# Recognition of RKP by a nanobody

A tryptophan stands on a strand of the *Arabidopsis thaliana* E3 ubiquitin-protein ligase RKP, offering a broad aromatic face beside loops rich in charged and polar side chains. This site is the target of a 123-residue nanobody, whose variants are each compared with the current lead, the best design so far. All structures and binding effects here are inferred by computation, not observed.

Target sequence: KLHGDLDVSVSQREGISVVHHGVGPPIVGLEEFSICGDIRIVKPPLVLESLALFSSARANACIWKGKWMYEVALETSGIQQLGWATLACPFTDQKGVGDADDSYAFDGRRVSKWNKEAEPYGQSWVAGDVIGCCIDLNCDEIYFYRNGVSLGAAFTGIRKLGPGFGYYPAISLSQGERCELNFGAYPF

Starting nanobody: QVQLQESGGGLVQAGGSLRLSCTTSGFDFEHYAFSWFRQAPGEEREFVGAISFSGGETDYADSVKGRFTISRDNAKNTFYLQMNSLKTEDTAVYYCAADRGFEYTSPSEYDYWGQGTQVTVSS

Co-folded model of the target and the binder:
Amino acid sequence: KLHGDLDVSVSQREGISVVHHGVGPPIVGLEEFSICGDIRIVKPPLVLESLALFSSARANACIWKGKWMYEVALETSGIQQLGWATLACPFTDQKGVGDADDSYAFDGRRVSKWNKEAEPYGQSWVAGDVIGCCIDLNCDEIYFYRNGVSLGAAFTGIRKLGPGFGYYPAISLSQGERCELNFGAYPF
Amino acid sequence: QVQLQESGGGLVQAGGSLRLSCTTSGFDFEHYAFSWFRQAPGEEREFVGAISFSGGETDYADSVKGRFTISRDNAKNTFYLQMNSLKTEDTAVYYCAADRGFEYTSPSEYDYWGQGTQVTVSS
């Protein structure tokens, strides 16, 4: 019920606001200077394609309180790791979102959730699917949607980091994978 | 720097056994599927078998089913090929290969390869 209502400028639900519970610009985008690997970016809309064997990126906004969501429209159906990471989470040519303990990811190609280790979760995805990536810091949960249908809580008891130390939308893409990101610039 | 290194090759009599190892470094090992391929002189590189990133699935070429077993040891960042009931047609250079999450049977799908180890089966 709460998915799809996050507004990066001001949240009307529960008093949640990017400005009040996070750090970032009024219109959320990608932090291009911190990209690990090699990502081709096409605007508008915000479409990413990995040119390296494994690439990772973060949004330029984070939160430490409240509920947030962004969407990923899959243009390809291979290995992508979609989720949330802290600023300090190390991205390397071998490690992306979900590969270290301060990041959490869903991967619908391997049908797994990732936080250092894999566990079965969710459903397989296909090109054209829209994946909702949700974090609820009121309940300390991360959960995902596929085409508007909940896949259930992926992670519970996630670590709260306090003001100024939040979670960023973050994705990792295997070579040739493409997706379109929606951080709230248009309706979910 | 990512590396795969095969070891354990050598000369063995037909009907014998041999265990190959592929030691990896620089990989986030638990995120990778691993495969063995082999190449005899004058032949194309041939799929032998694969093990999934989780270790829960294995696949083998028909020519080695029932004789070869792949396993992985995440604590040692190493995976293995146990070869039993060896035949002279198993003579080849054996290569290990890695891919993030899939056990492809085509060599063209793999970007990471070891240098190979020679296995020679004498009659």

Numbering runs sequentially along each chain, without an antibody scheme. At the start, the binder's CDR1 loop brings D28, H31 and Y32 to target Q94, K95, D99, R110 and W114. CDR2 contributes F53, while CDR3 meets target L53, F54, Q94 and R109.

## Round 1: F53->M

The F53->M mutant is predicted to bind the target less avidly than the current lead, the starting design. Binder F53 rests against target R110 and W114, whereas the methionine variant has no reliable placement. A flexible thioether probably matches flat guanidinium and indole groups less well than a ring does. Phenylalanine stays.

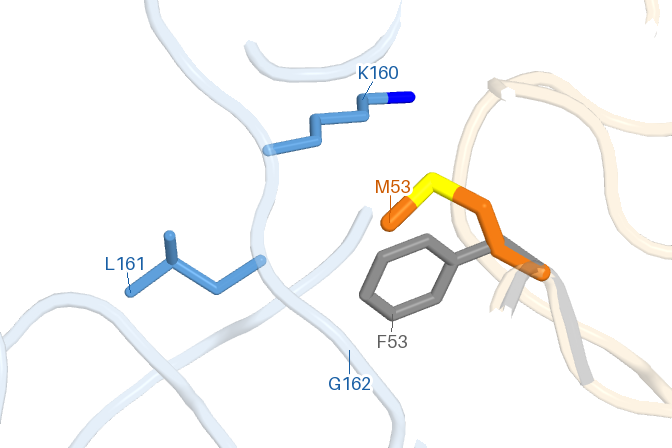
F53->M, with the previous binder overlaid on the new pose, showing the old side chain in gray, the new in orange, and target K160, L161 and G162 in blue. Here and below, any dashes link polar atoms that lie close in one sampled model; the discussion ignores those that don't recur across predictions.

## Round 2: F53->Y

With F53->Y, the binder is expected to bind about as tightly as the current lead. Tyrosine keeps the packing against target R110 and W114 and adds hydrogen bonds to target S112 and the R110 backbone. Binder D28 and H31 also gain contacts. The cost of stripping water from polar groups may cancel these gains, and the lead is unchanged.

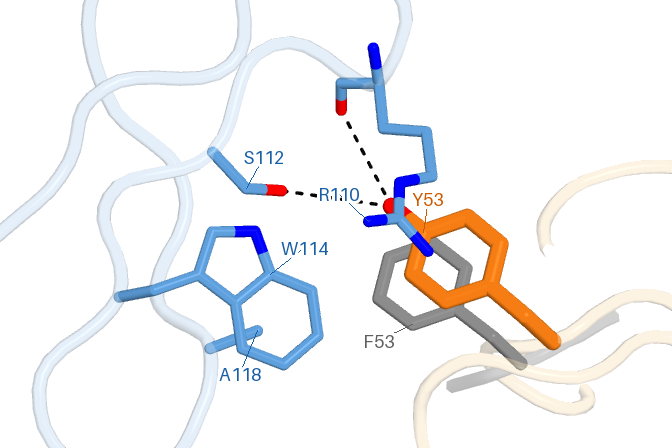
F53->Y beside target R110, S112, W114 and A118.

## Round 3: Y32->N

Against the target, the Y32->N variant is predicted to perform worse than the current lead. Binder Y32, in CDR1, both lies against target Q94 and hydrogen-bonds to it. With asparagine, the complex cannot be modelled with confidence. The amide can form hydrogen bonds but probably lacks the ring's reach and surface, so tyrosine is retained.

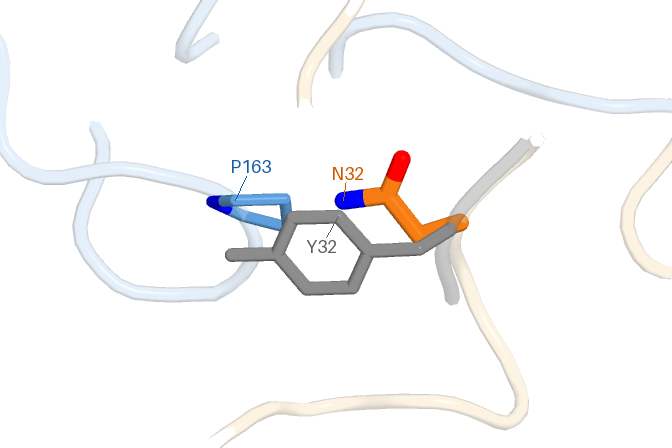
Y32->N near target P163, with the previous binder overlaid on the new pose.

## Round 4: F53->W

For F53->W, the computed call is far better binding. Tryptophan preserves the contacts with target R110 and W114 and extends to A118. Elsewhere, binder E30 gains packing against target W114 and a hydrogen bond to the A118 backbone, while binder D28 settles against target Q94. The larger ring plausibly covers this patch more fully and helps seat CDR1. This variant becomes the current lead.

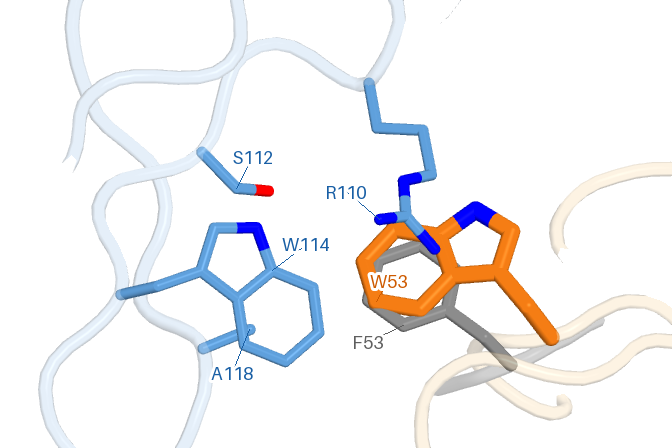
F53->W beside target R110, S112, W114 and A118.

## Round 5: R100->I

The R100->I mutant is predicted to bind far less avidly than the current lead. In that lead, R100 of the binder's CDR3 leans on target F54, hydrogen-bonds to Q81 and the Q94 backbone, and forms a salt bridge with D99. Isoleucine gives no dependable pose, probably because a short hydrocarbon can replace none of the polar links. Arginine stays.

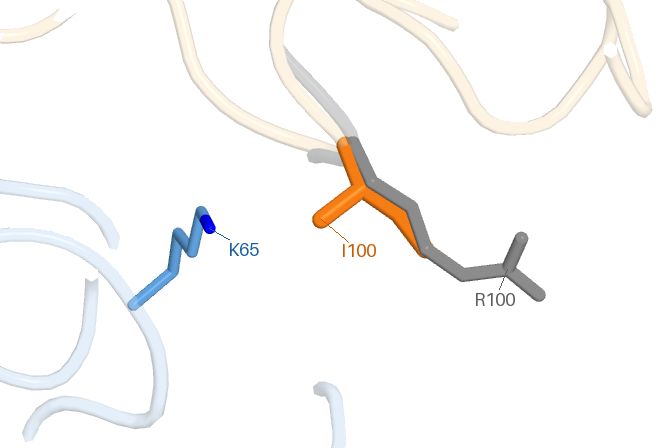
R100->I near target K65, with the previous binder overlaid on the new pose.

## Round 6: D111->L

With D111->L, the binder is expected to bind far less tightly. Binder D111, in CDR3, touches target L53, an apparently suitable partner for leucine, yet the variant's placement is uncertain. That contact does not explain the loss. The aspartate, which is kept, may help shape its own loop.

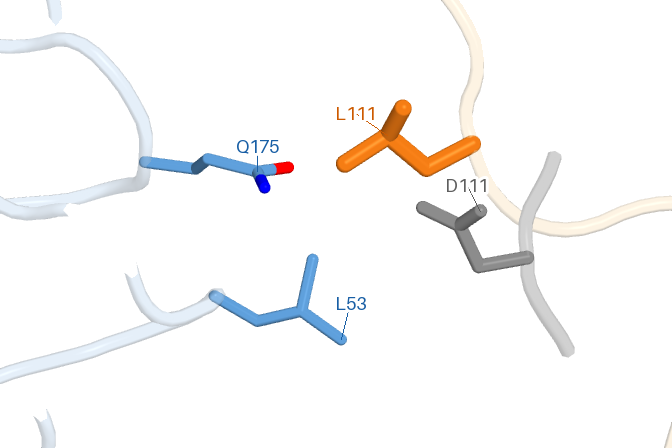
D111->L beside target L53 and Q175.

## Round 7: F102->L

Against the target, the F102->L variant is predicted to perform better than the current lead. At this CDR3 position, both side chains nestle against target I79 and R109, so the contacts alone do not account for the gain. The smaller leucine may fit more comfortably against the isoleucine and the arginine's aliphatic stem. L102 is carried forward with W53.

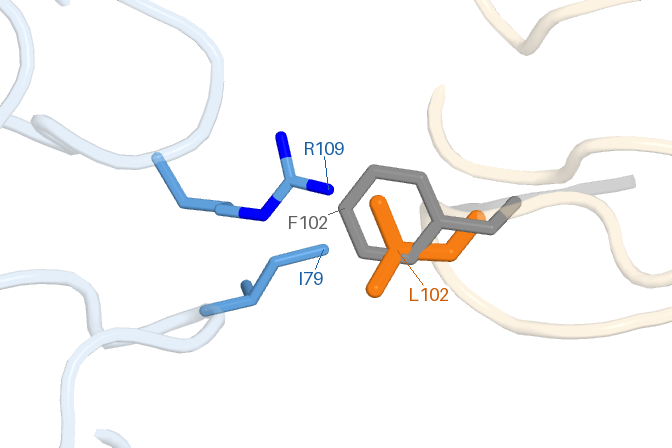
F102->L beside target I79 and R109.

## Round 8: R100->L

For R100->L, the computed call is far worse binding. Leucine removes a positive charge near target R110, but it also forfeits the bonds to target Q81, Q94 and D99, and no convincing pose emerges. Together with the isoleucine result, this suggests that arginine's polar network outweighs any repulsion. The lead keeps R100.

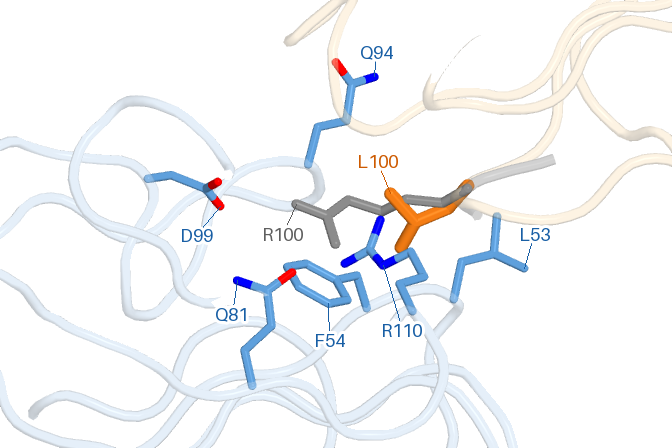
R100->L among target L53, F54, Q81, Q94, D99 and R110.

## Round 9: W53->D

The W53->D mutant is predicted to bind far less avidly than the current lead. Binder W53 spans target R110, W114 and A118, whereas aspartate leaves the binding mode unresolved. Although a carboxylate could pair with arginine, this patch appears to favor aromatic surface over complementary charge. Tryptophan stays.

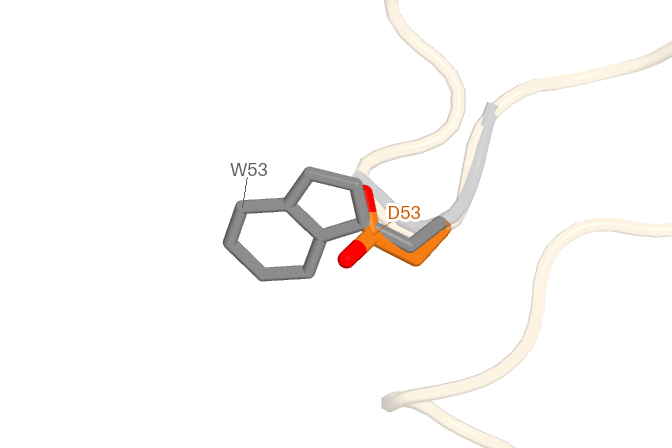
W53->D, with the previous binder overlaid on the new pose.

## Round 10: G101->I

With G101->I, the binder is expected to bind far less tightly. Binder G101, in CDR3, only grazes target I79 and R110, and the isoleucine variant cannot be placed reliably. Light contact need not mean spare room: a branched side chain may crowd the interface or prevent a backbone turn that glycine allows. Glycine is retained.

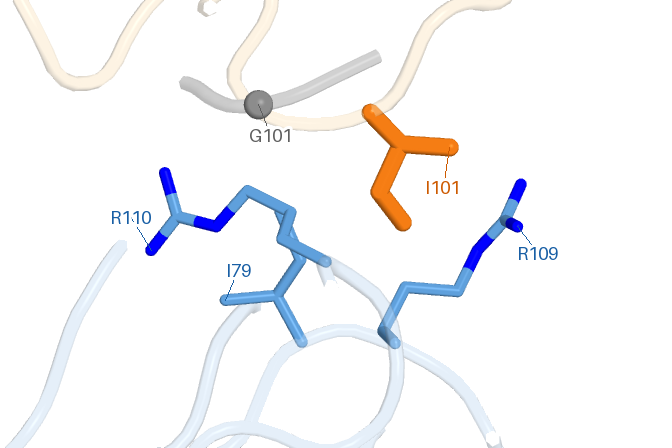
G101->I beside target I79, R109 and R110.

## Round 11: E30->K

Against the target, the E30->K variant is predicted to perform slightly better than the current lead. Lysine at this CDR1 position keeps the packing against target W114, but loses the hydrogen bond to the A118 backbone and lies near the like charge of target K95. These changes do not explain a gain. Lysine may better suit the indole face or nearby target E117. K30 joins W53 and L102 in the lead.

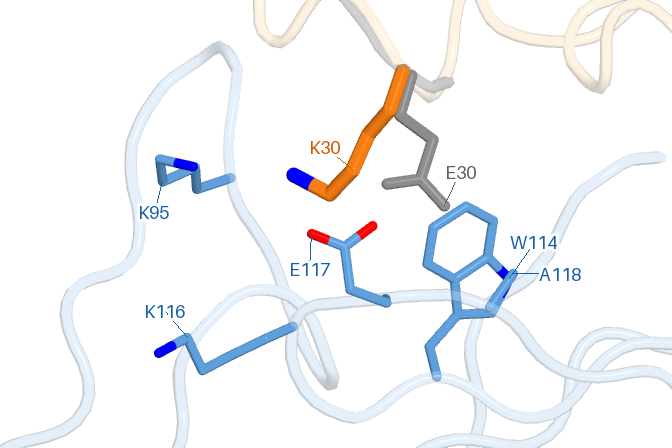
E30->K among target K95, W114, K116, E117 and A118.

## Round 12: H31->L

For H31->L, the computed call is far worse binding. Binder H31, in CDR1, hydrogen-bonds to target D99 and R110 while resting against D99 and W114. Leucine yields no trustworthy pose. It offers similar bulk, but this spot probably needs the imidazole's combination of flatness and polarity. Histidine stays.

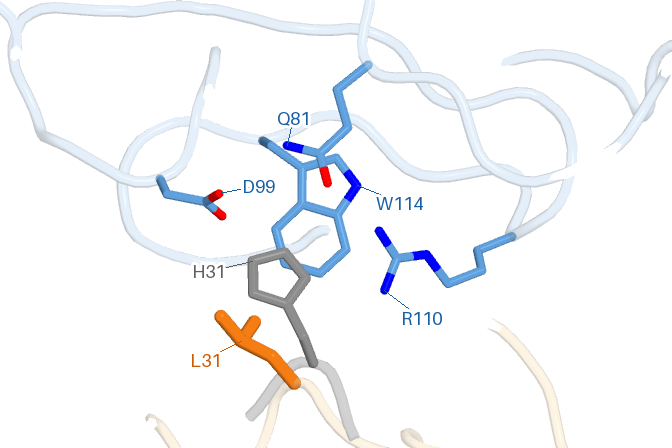
H31->L among target Q81, D99, R110 and W114.

## Round 13: Y32->H

The Y32->H mutant is predicted to bind far less avidly than the current lead. Histidine merely brushes target Q94, and binder D28 loses its backbone hydrogen bond to Q94 and its packing against Q94 and K95. New contacts from binder F27 and Y112 to target Q94, and from binder K30 to target E117, apparently cannot compensate. As with asparagine, shorter reach is a likely cause, and tyrosine is kept.

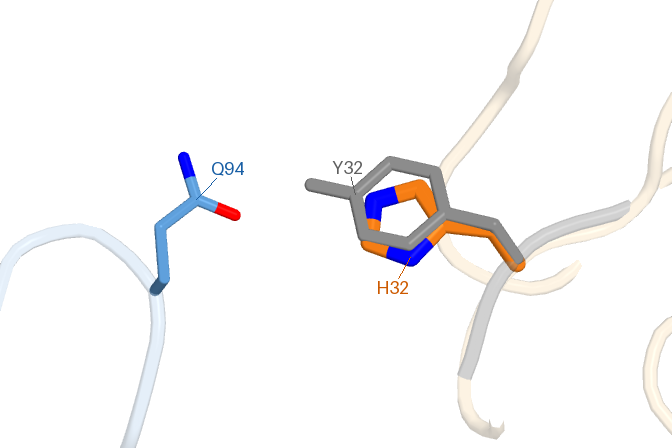
Y32->H beside target Q94.

## Round 14: G26->I

With G26->I, the binder is expected to bind far less tightly. Either residue at this CDR1 position makes only glancing contact with target Q94. The losses appear further along the loop, where binder D28 no longer packs against target Q94 and K95, nor binder K30 against target W114. Isoleucine may distort a conformation that glycine permits, and it is not adopted.

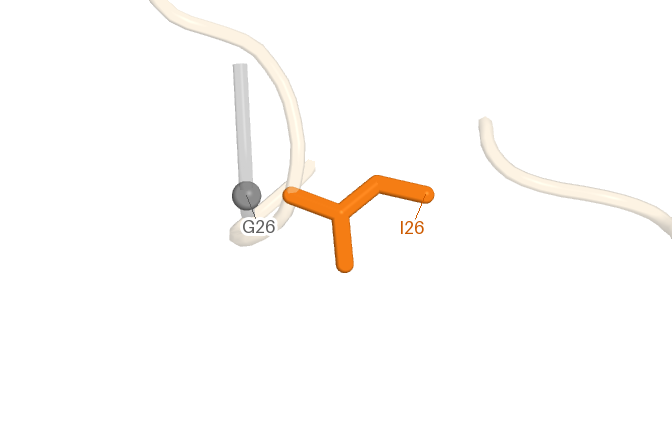
Close-up of G26->I in the binder.

## The resulting design

The best design overall carries E30->K/F53->W/F102->L. It is predicted to bind far better than the start, and its interface is modelled with confidence.

Final sequence: QVQLQESGGGLVQAGGSLRLSCTTSGFDFKHYAFSWFRQAPGEEREFVGAISWSGGETDYADSVKGRFTISRDNAKNTFYLQMNSLKTEDTAVYYCAADRGLEYTSPSEYDYWGQGTQVTVSS

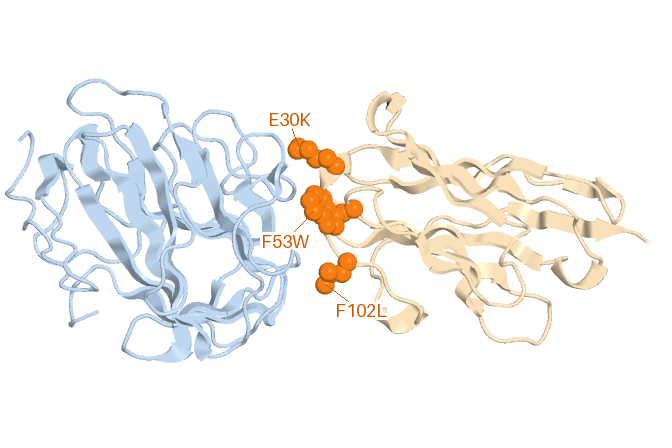
The whole final complex, with the target in pale blue, the binder in pale orange, and the side chains of E30->K/F53->W/F102->L as orange spheres.

## What RKP asks of a binder

The predictions favor a large aromatic side chain at binder position 53, against target R110, W114 and A118. Tryptophan ranks well above phenylalanine and tyrosine, with methionine and aspartate below them. Leucine is preferred to phenylalanine at binder position 102, beside target I79 and R109, and lysine has a slight edge over glutamate at binder position 30.

The modelled interface also rests on polar anchors. Binder H31 and R100 converge on target D99, while binder Y32 and the D28 backbone hold target Q94. The predictions argue against aliphatic replacements for H31 or R100, and against shorter side chains in place of Y32. They also disfavor isoleucine at binder G26 or G101 and leucine at binder D111, positions that touch the target little but may set the shape of the binding loops.